# Designing a minibinder for a Thermococcus Cgi121-like subunit

The target was the Cgi121-like subunit of the Thermococcus KEOPS complex.

Target sequence: MRGITDNLHIARVLVKNVEKLIPKIGGDFQVVKADCWEQVAFAALLAMRSFERGTNHAKTLGGEMLLRLAGTLQIKDAIKNHGAGEGENYLVVFGSGERAKEILAELGLEELPLIDCNKEKSKRFFEKAALVEVL

Starting binder: MEDFRDFIDDLFSDPSPSFDEFVKKLAKEILKKAFKVINEKNDGDNPDDPDDTREEIDERFERAVERLAEDLKEFIKVILE

Here is the predicted structure of the unmutated complex.
């Protein structure tokens, strides 16, 4: 698990049954598919910043970060491309490290080592997230 | 992380602006590609929706640069610590 800010924590997790997970996703966390942790951290940070400014497109932080990950304003497309699935996912907690530990325990999720972005992936995720700022 | 740092270092091709000026320059470079897509969609002037002037497009770009620059400052600060 990595703390990005006091109110933003990220863990890479193994999801064995996505259908059992989805109903448990609360308002203070989201589960996404992504290539690397910096991709997830940037999208989550942009989502939090958009809520502070009132420039958010989605009604929730989790939804907004999905739009930023996908580079789209259409939430159905964002969920299709980056929504929770079976296998490796990122848990994103809009709260404390203690809250993140509680969520990991409640969901029974196996934590995996974070994956670092390479240079090429970094360029792509900056461009996708920035696109939402101008739409 | 070192691959991400290399990406950031490559974007610092310009000598020593202040951190704020660097981040603003980075935001502009990232947004140029995204904004080019927006301009291509608006290139055919639509008579039924003619309200995006060159000045309005420029103002929208500058506001997006300012927002992205603020967000990049926070992101760079938190991932380098």
């Amino acid at each position: 698990m990595r703390g990005i800010t006091d109110n933003l924590h990220i863990a890479r997790v193994l999801v064995k049954n996505v259908e059992k997970l989805i109903p448990k996703i609360g308002g203070d966390f989201q589960v996404v598919k992504a290539d690397c942790w910096e991709q997830v951290a940037f999208a989550a940070l942009l989502a939090m910043r958009s809520f502070e400014r009132g420039t958010n497109h989605a009604k929730t932080l989790g939804g907004e970060m999905l739009l930023r990950l996908a580079g789209t304003l259409q939430i159905k497309d964002a969920i299709k491309n980056h929504g929770a699935g079976e296998g490796e996912n990122y848990l994103v907690v809009f709260g404390s490290g203690e809250r993140a530990k509680e969520i990991l325990a409640e969901l029974g999720l196996e934590e995996l080592p974070l994956i670092d972005c390479n240079k090429e992936k970094s360029k792509r995720f900056f461009e996708k997230a920035a696109l939402v700022e101008v739409l | 992380m070192e691959d991400f740092r290399d990406f950031i270092d490559d974007l610092f091709s310009d000598p020593s602006p202040s951190f704020d000026e660097f981040v603003k320059k980075l935001a502009k470079e990232i947004l140029k590609k995204a904004f080019k897509v927006i301009n291509e969609k608006n290139d055919g002037d639509n008579p039924d929706d003619p309200d995006d002037t060159r000045e309005e497009i420029d103002e929208r770009f500058e506001r997006a640069v300012e927002r992205l620059a603020e967000d990049l400052k926070e992101f760079i600060k938190v991932i380098l610590e």

All structures and binding outcomes described here were predicted by computation, and none was measured.

## The helical faces around target F126

The first step combined M1->K, K33->A and A64->E in the starting binder. Binding-wise, this variant was predicted to be impaired. M1 had rested on target W37, K33 had formed a salt bridge with target E127, and A64 had grazed target E133 and V134. The variant could not be placed reliably on the target. Removing a charge pair while bringing an acid near E133 may have contributed.

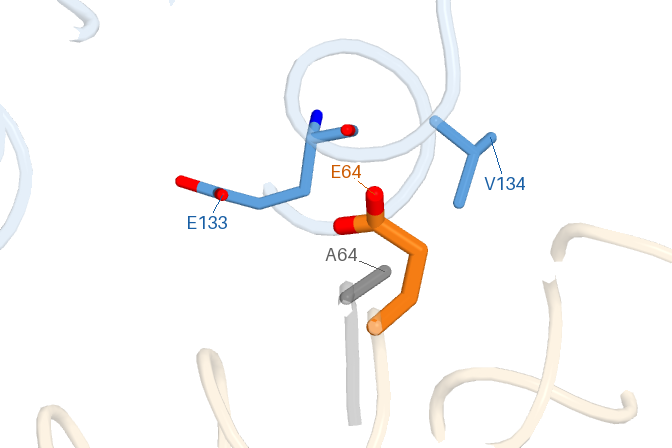
Binder A64->E beside target E133 and V134, with the old side chain in gray, the new one in orange and target residues in blue. Only one of the repeated predictions is pictured each time, with dashes for its possible hydrogen bonds; the text goes by what most predictions agree on, which may be fewer bonds.

With F7->Y, R67->E and L68->M, the binder's predicted hold on the target was weaker. F7, in helix 1, had lain against target K119, S122, K123 and F126. In helix 3, L68 had made only slight contact, whereas R67 had paired with target E133. No dependable complex emerged. The charge reversal facing E133 was a plausible cause, though it was not tested alone.

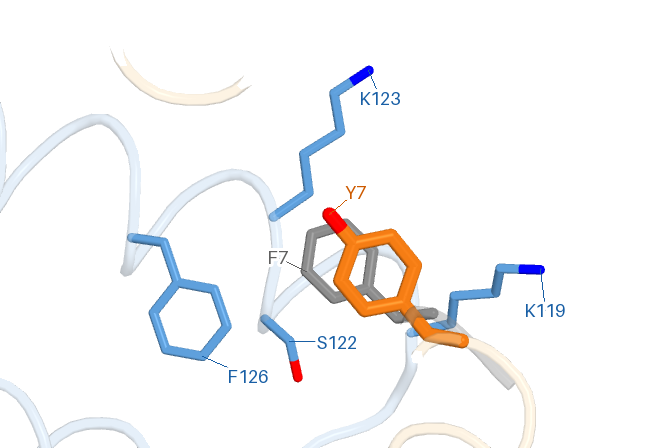
Binder F7->Y with target K119, S122, K123 and F126.

The pair L72->I and F75->L amounted to a predicted loss for binding. Both helix 3 residues had contacted target F42 and F126, and F75 had also reached target E38, A41 and L45. The variant's position was uncertain, perhaps because hydrophobicity alone could not replace the fit of the original side chains. The starting design remained the running best.

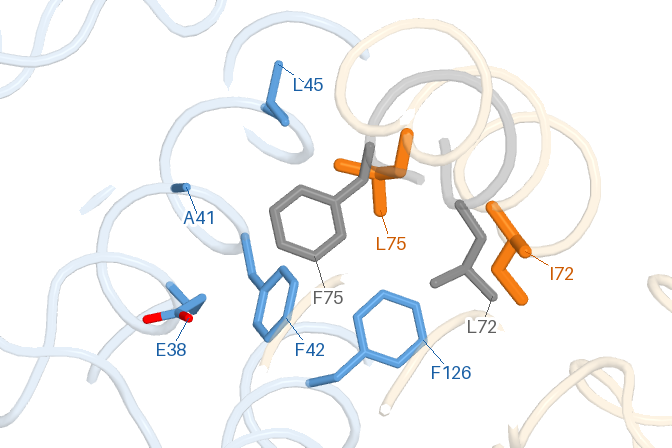
Binder F75->L and L72->I with target E38, A41, F42, L45 and F126.

The next step introduced D3->T, I30->L and I79->T. This variant was greatly improved in predicted binding and became the running best. In helix 2, L30 kept the contact with target F126 and added E127. T79 preserved the packing on target W37 and the backbone hydrogen bond to target R2, while T3, like D3, only skimmed target C117 to K119.

Elsewhere, binder F4 gained a contact with target E38 and a backbone hydrogen bond with C117, and binder E29 paired with target K123, although binder F7 and L72 lost some packing. The gain may have reflected better overall seating and could not be assigned to one change.

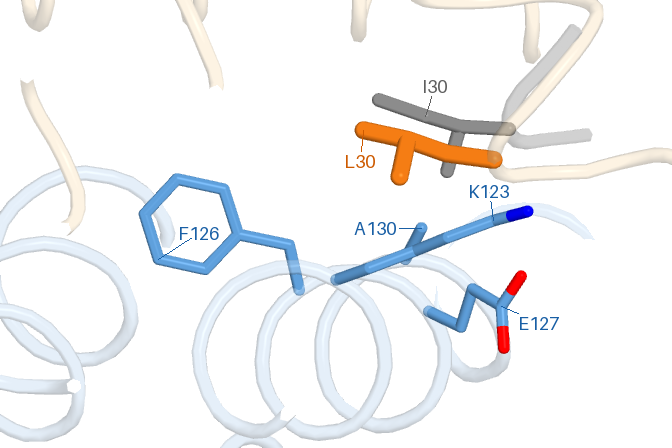
Binder I30->L with target K123, F126, E127 and A130.

## The third helix and the target's arginines

In the D10->Q and D71->S variant, the modelled hold was much weaker than in the running best. In helix 1, the salt bridge from D10 to target K119 became a hydrogen bond. In helix 3, D71 had packed against target L46 and R49 and paired with R49 and R53, whereas serine scarcely reached them. These basic target residues appeared to favor acidic partners.

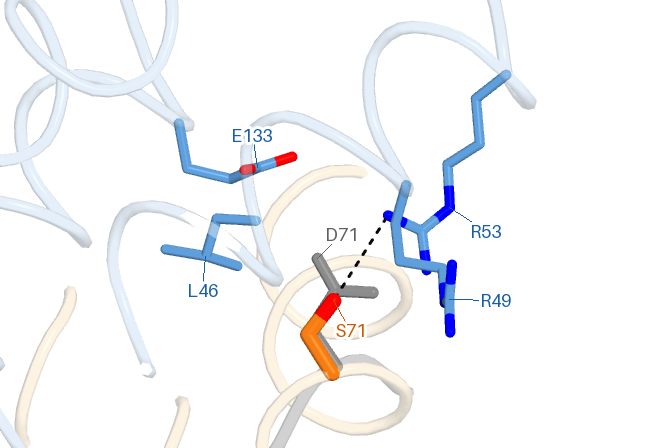
Binder D71->S with target L46, R49, R53 and E133.

Together, F7->H and F75->V registered as a loss for predicted binding. H7 exchanged target K119 and K123 for F126, and V75 retained only target L45 from the broad patch that phenylalanine had covered. The binder shifted, and its F4 lost the backbone bond to target C117. Valine was probably too small to span the patch.

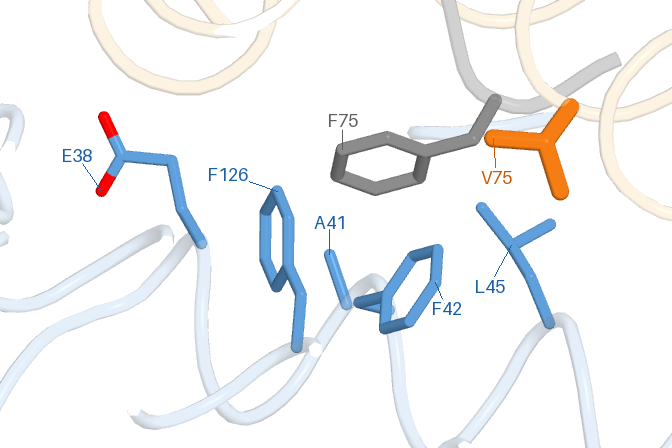
Binder F75->V with target E38, A41, F42, L45 and F126.

For binding, the variant carrying S13->R, K36->R and P50->A was predicted to be essentially unchanged, and the running best stood. These positions, in helix 1, helix 2 and a loop respectively, made no persistent target contact before or after, which probably explained their tolerance.

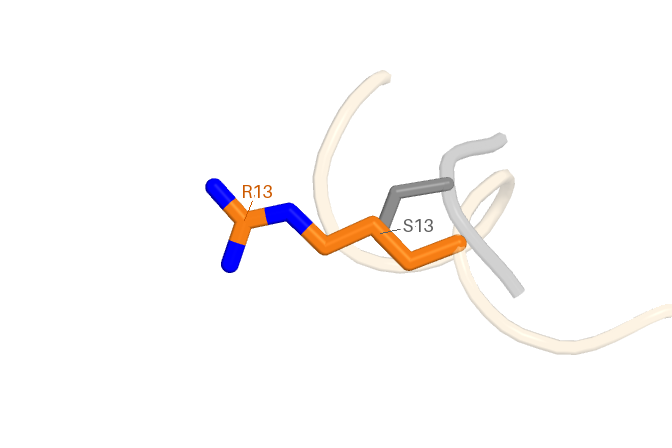
Binder S13->R, with no target residue near enough to be drawn.

After F4->N and D71->E, the computed hold was far weaker. F4, in helix 1, had lain on target E38, S122 and F126, and D71 had sat between the target's arginines. The variant found no well-defined placement. Asparagine removed an aromatic surface, while glutamate kept the charge but may have fitted poorly near target E133.

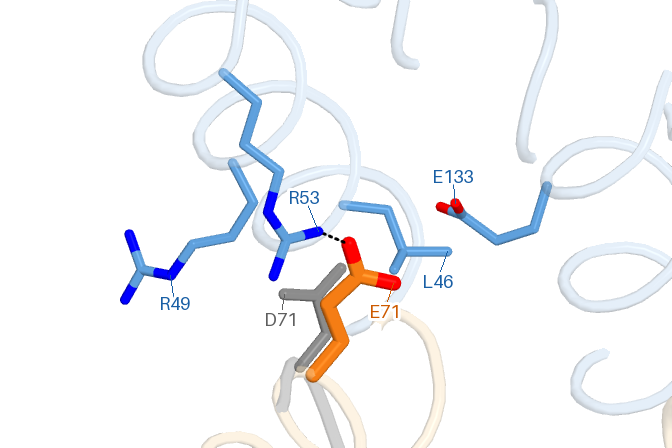
Binder D71->E with target L46, R49, R53 and E133.

The combination of F4->E, R60->D and F75->T represented a large predicted loss for binding. It replaced two interface rings with polar groups and removed the helix 3 arginine that had hydrogen-bonded to the backbone of target V134. Again the complex was unreliable, plausibly because both rings had helped to cover target F126.

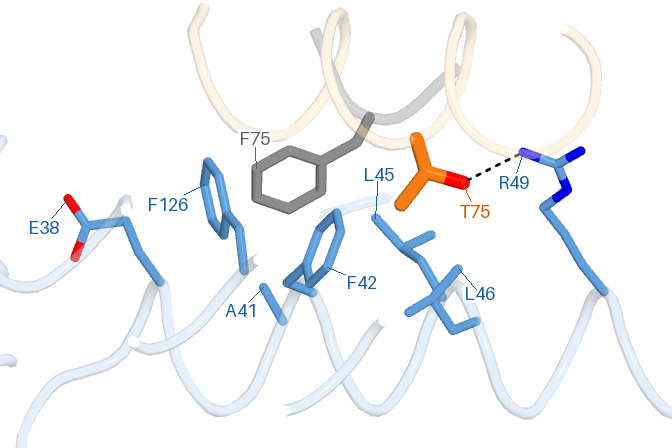
Binder F75->T with target E38, A41, F42, L45, L46, R49 and F126.

In terms of binding, the A34->G and R67->K variant was modelled as impaired. In helix 2, glycine reduced the packing on target L131 to a glancing contact. K67 kept the salt bridge with target E133 but lost the hydrogen bond to its backbone. This suggested that arginine supplied more than charge, although glycine might also have loosened its helix.

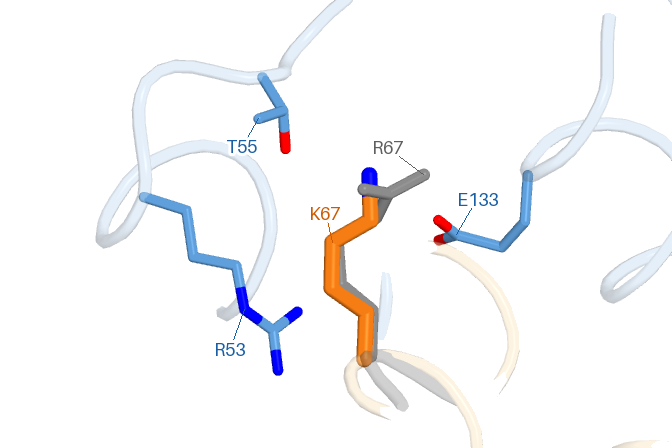
Binder R67->K with target R53, T55 and E133.

## The first helix and the target's C-terminal region

With F4->Y and F7->W, the binder's predicted hold was stronger, and both changes entered the running best. Y4 kept the packing on target E38, S122 and F126 and the backbone bond with C117. F7 had by then been touching only target K119 and K123, whereas W7 also reached S122 and F126. The larger ring may have filled this surface better, though tyrosine's share was not separated.

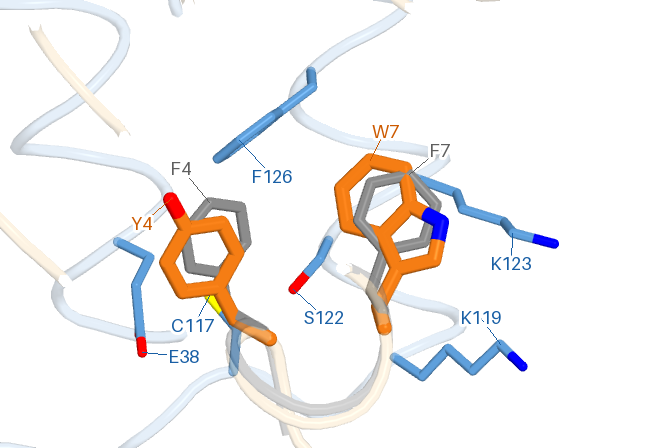
Binder F4->Y and F7->W with target E38, C117, K119, S122, K123 and F126.

By prediction, Y4->H, L30->W and R67->Q were a major loss for binding. H4 gained target W37 and a hydrogen bond to E38 but left S122 and F126. W30 added target F42, and Q67 hydrogen-bonded to target E133 without the former salt bridge. The new contacts apparently did not compensate for the lost packing and charge pairing.

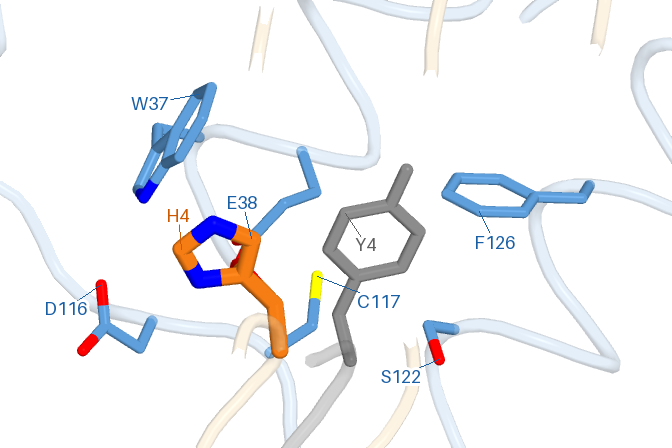
Binder Y4->H with target W37, E38, D116, C117, S122 and F126.

The variant with A34->E, R60->A and E70->D was severely impaired in computed binding. E34 still lay on target L131, placing a charge against a hydrophobic side chain. A60 lost the bond to the backbone of target V134, and in helix 3, D70 lost the salt bridge to target R53, presumably because aspartate was too short.

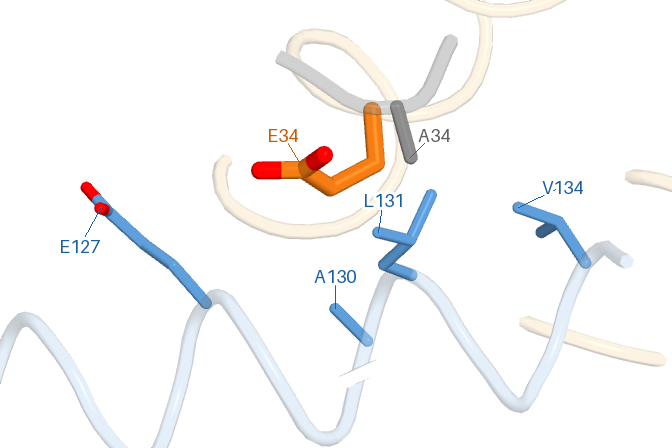
Binder A34->E with target E127, A130, L131 and V134.

## The N-terminal loop and the third helix

In the E2->D and F75->L variant, the expected hold was much weaker. In the N-terminal loop, D2 kept the packing and backbone bond with target K119 but lost the salt bridge. L75 retained target A41, F42 and F126 while losing E38 and L45, and binder T79 lost its bond to target R2. As with valine, a smaller residue at 75 seemed to leave the patch underfilled.

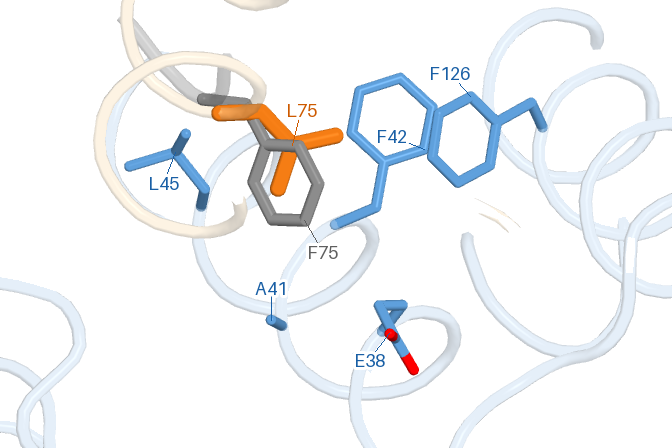
Binder F75->L with target E38, A41, F42, L45 and F126.

Taken together, T3->N and D71->W were a large loss for modelled binding. N3 remained as peripheral as threonine. W71 packed against target L46, R49, R53 and E133 but gave up the salt bridge with R53, and binder R67 now lay close to that like charge. Bulk was apparently a poor substitute for a compact acid here.

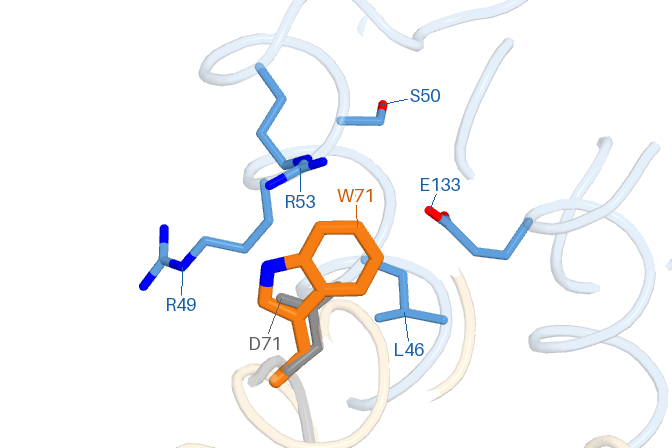
Binder D71->W with target L46, R49, S50, R53 and E133.

Binding-wise, the E2->D, R60->A and F75->W variant was predicted to be heavily impaired. D2 kept only its backbone bond with target K119, and A60 lost target V134. W75 touched the same residues as phenylalanine, yet binder E70, E74 and T79 lost their polar links to target R53, R49 and R2, respectively. The larger ring may have disturbed helix 3, but its effect was not isolated.

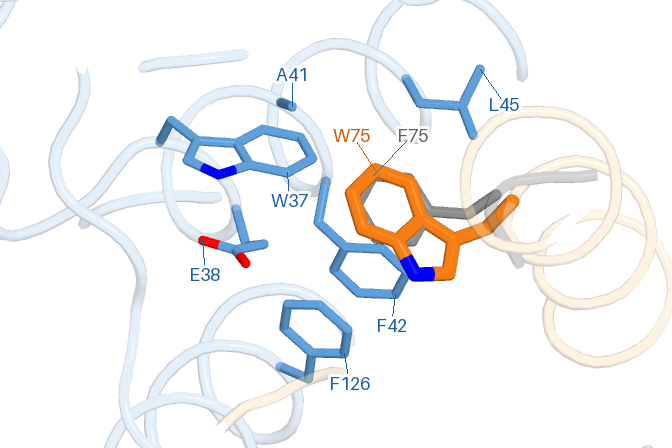
Binder F75->W with target W37, E38, A41, F42, L45 and F126.

With E2->K and L68->A, the computed hold was far weaker. E2 had paired with target K119, and L68 had packed on target L46 and A130. No trustworthy arrangement was obtained. Repulsion between the lysines and a cavity left by alanine were both plausible causes.

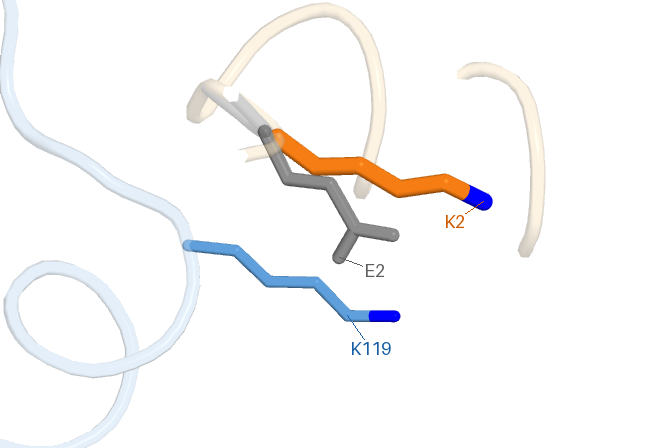
Binder E2->K with target K119.

The changes L72->V and T79->G constituted a substantial predicted loss for binding. V72 still touched target F42, but G79 lost both target W37 and the bond to R2. Binder Y4 also lost its backbone bond to target C117. Glycine may have frayed the end of helix 3, while valine may have altered the binder's internal packing.

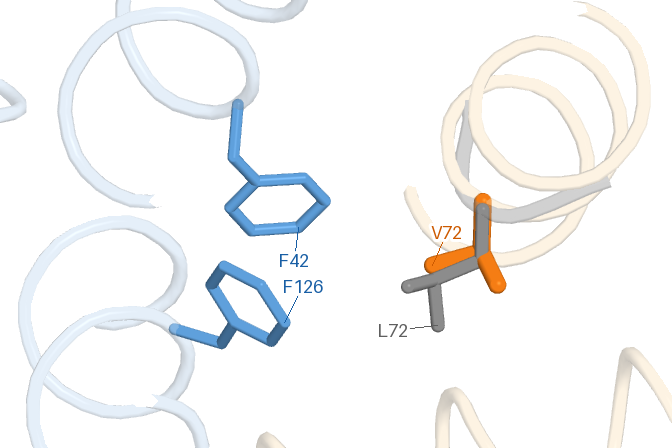
Binder L72->V with target F42 and F126.

The variant with E2->L and V78->A was improved in predicted binding and replaced the running best. L2 gave up the salt bridge with target K119 but kept the packing and backbone bond, so that charge pair was dispensable in this setting. Near the end of helix 3, A78 packed on target I4, which valine had only brushed, and binder F75 reached I4 too. The smaller side chain may have let the helix settle closer, though either change could have produced the gain.

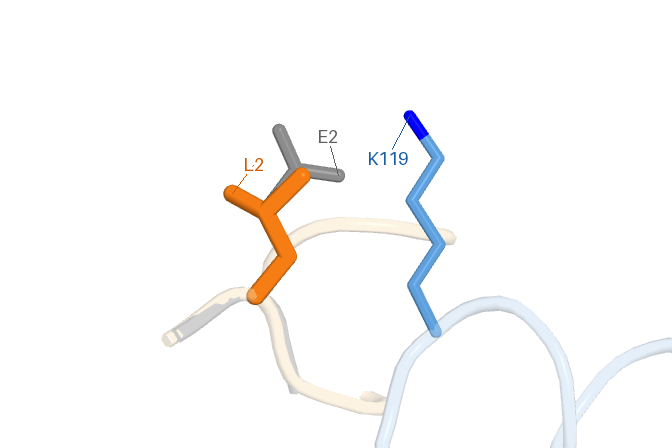
Binder E2->L with target K119.

## The interface as a whole

The best design overall carried E2->L, D3->T, F4->Y, F7->W, I30->L, V78->A and I79->T. It had a confidently modelled interface and was predicted to bind far better than the starting design.

Final binder: MLTYRDWIDDLFSDPSPSFDEFVKKLAKELLKKAFKVINEKNDGDNPDDPDDTREEIDERFERAVERLAEDLKEFIKATLE

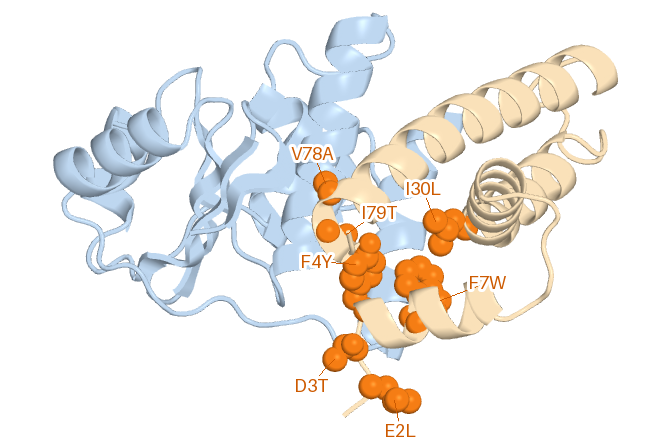
The final complex, with the target in pale blue, the binder in pale orange and side chains differing from the start as orange spheres.

Because changes were always made in groups, preferences at individual positions remained inferences. The predictions favored a hydrophobic center in which binder Y4, W7, L30, L72 and F75 surrounded target F126, with the last two also covering F42. Large aromatic rings suited positions 4 and 7, and phenylalanine suited 75, where every variant with a smaller or larger residue fared worse. Binder L68 on target L46 and A130, and A34 on target L131, extended this surface.

Around that center, the predictions favored acids at binder 10, 29, 70, 71 and 74 facing target K119, K123, R53 and R49, with aspartate specifically at 71. They also favored arginines at binder 60 and 67, for the target's V134 backbone and E133. At the binder's ends, they favored leucine at 2, alanine at 78 and threonine at 79, with backbone bonds to target K119, C117 and R2 intact. The changes to avoid, by these predictions, were small or polar replacements of the central rings, glycine at helical contacts, and like charges set opposite target K119 or E133.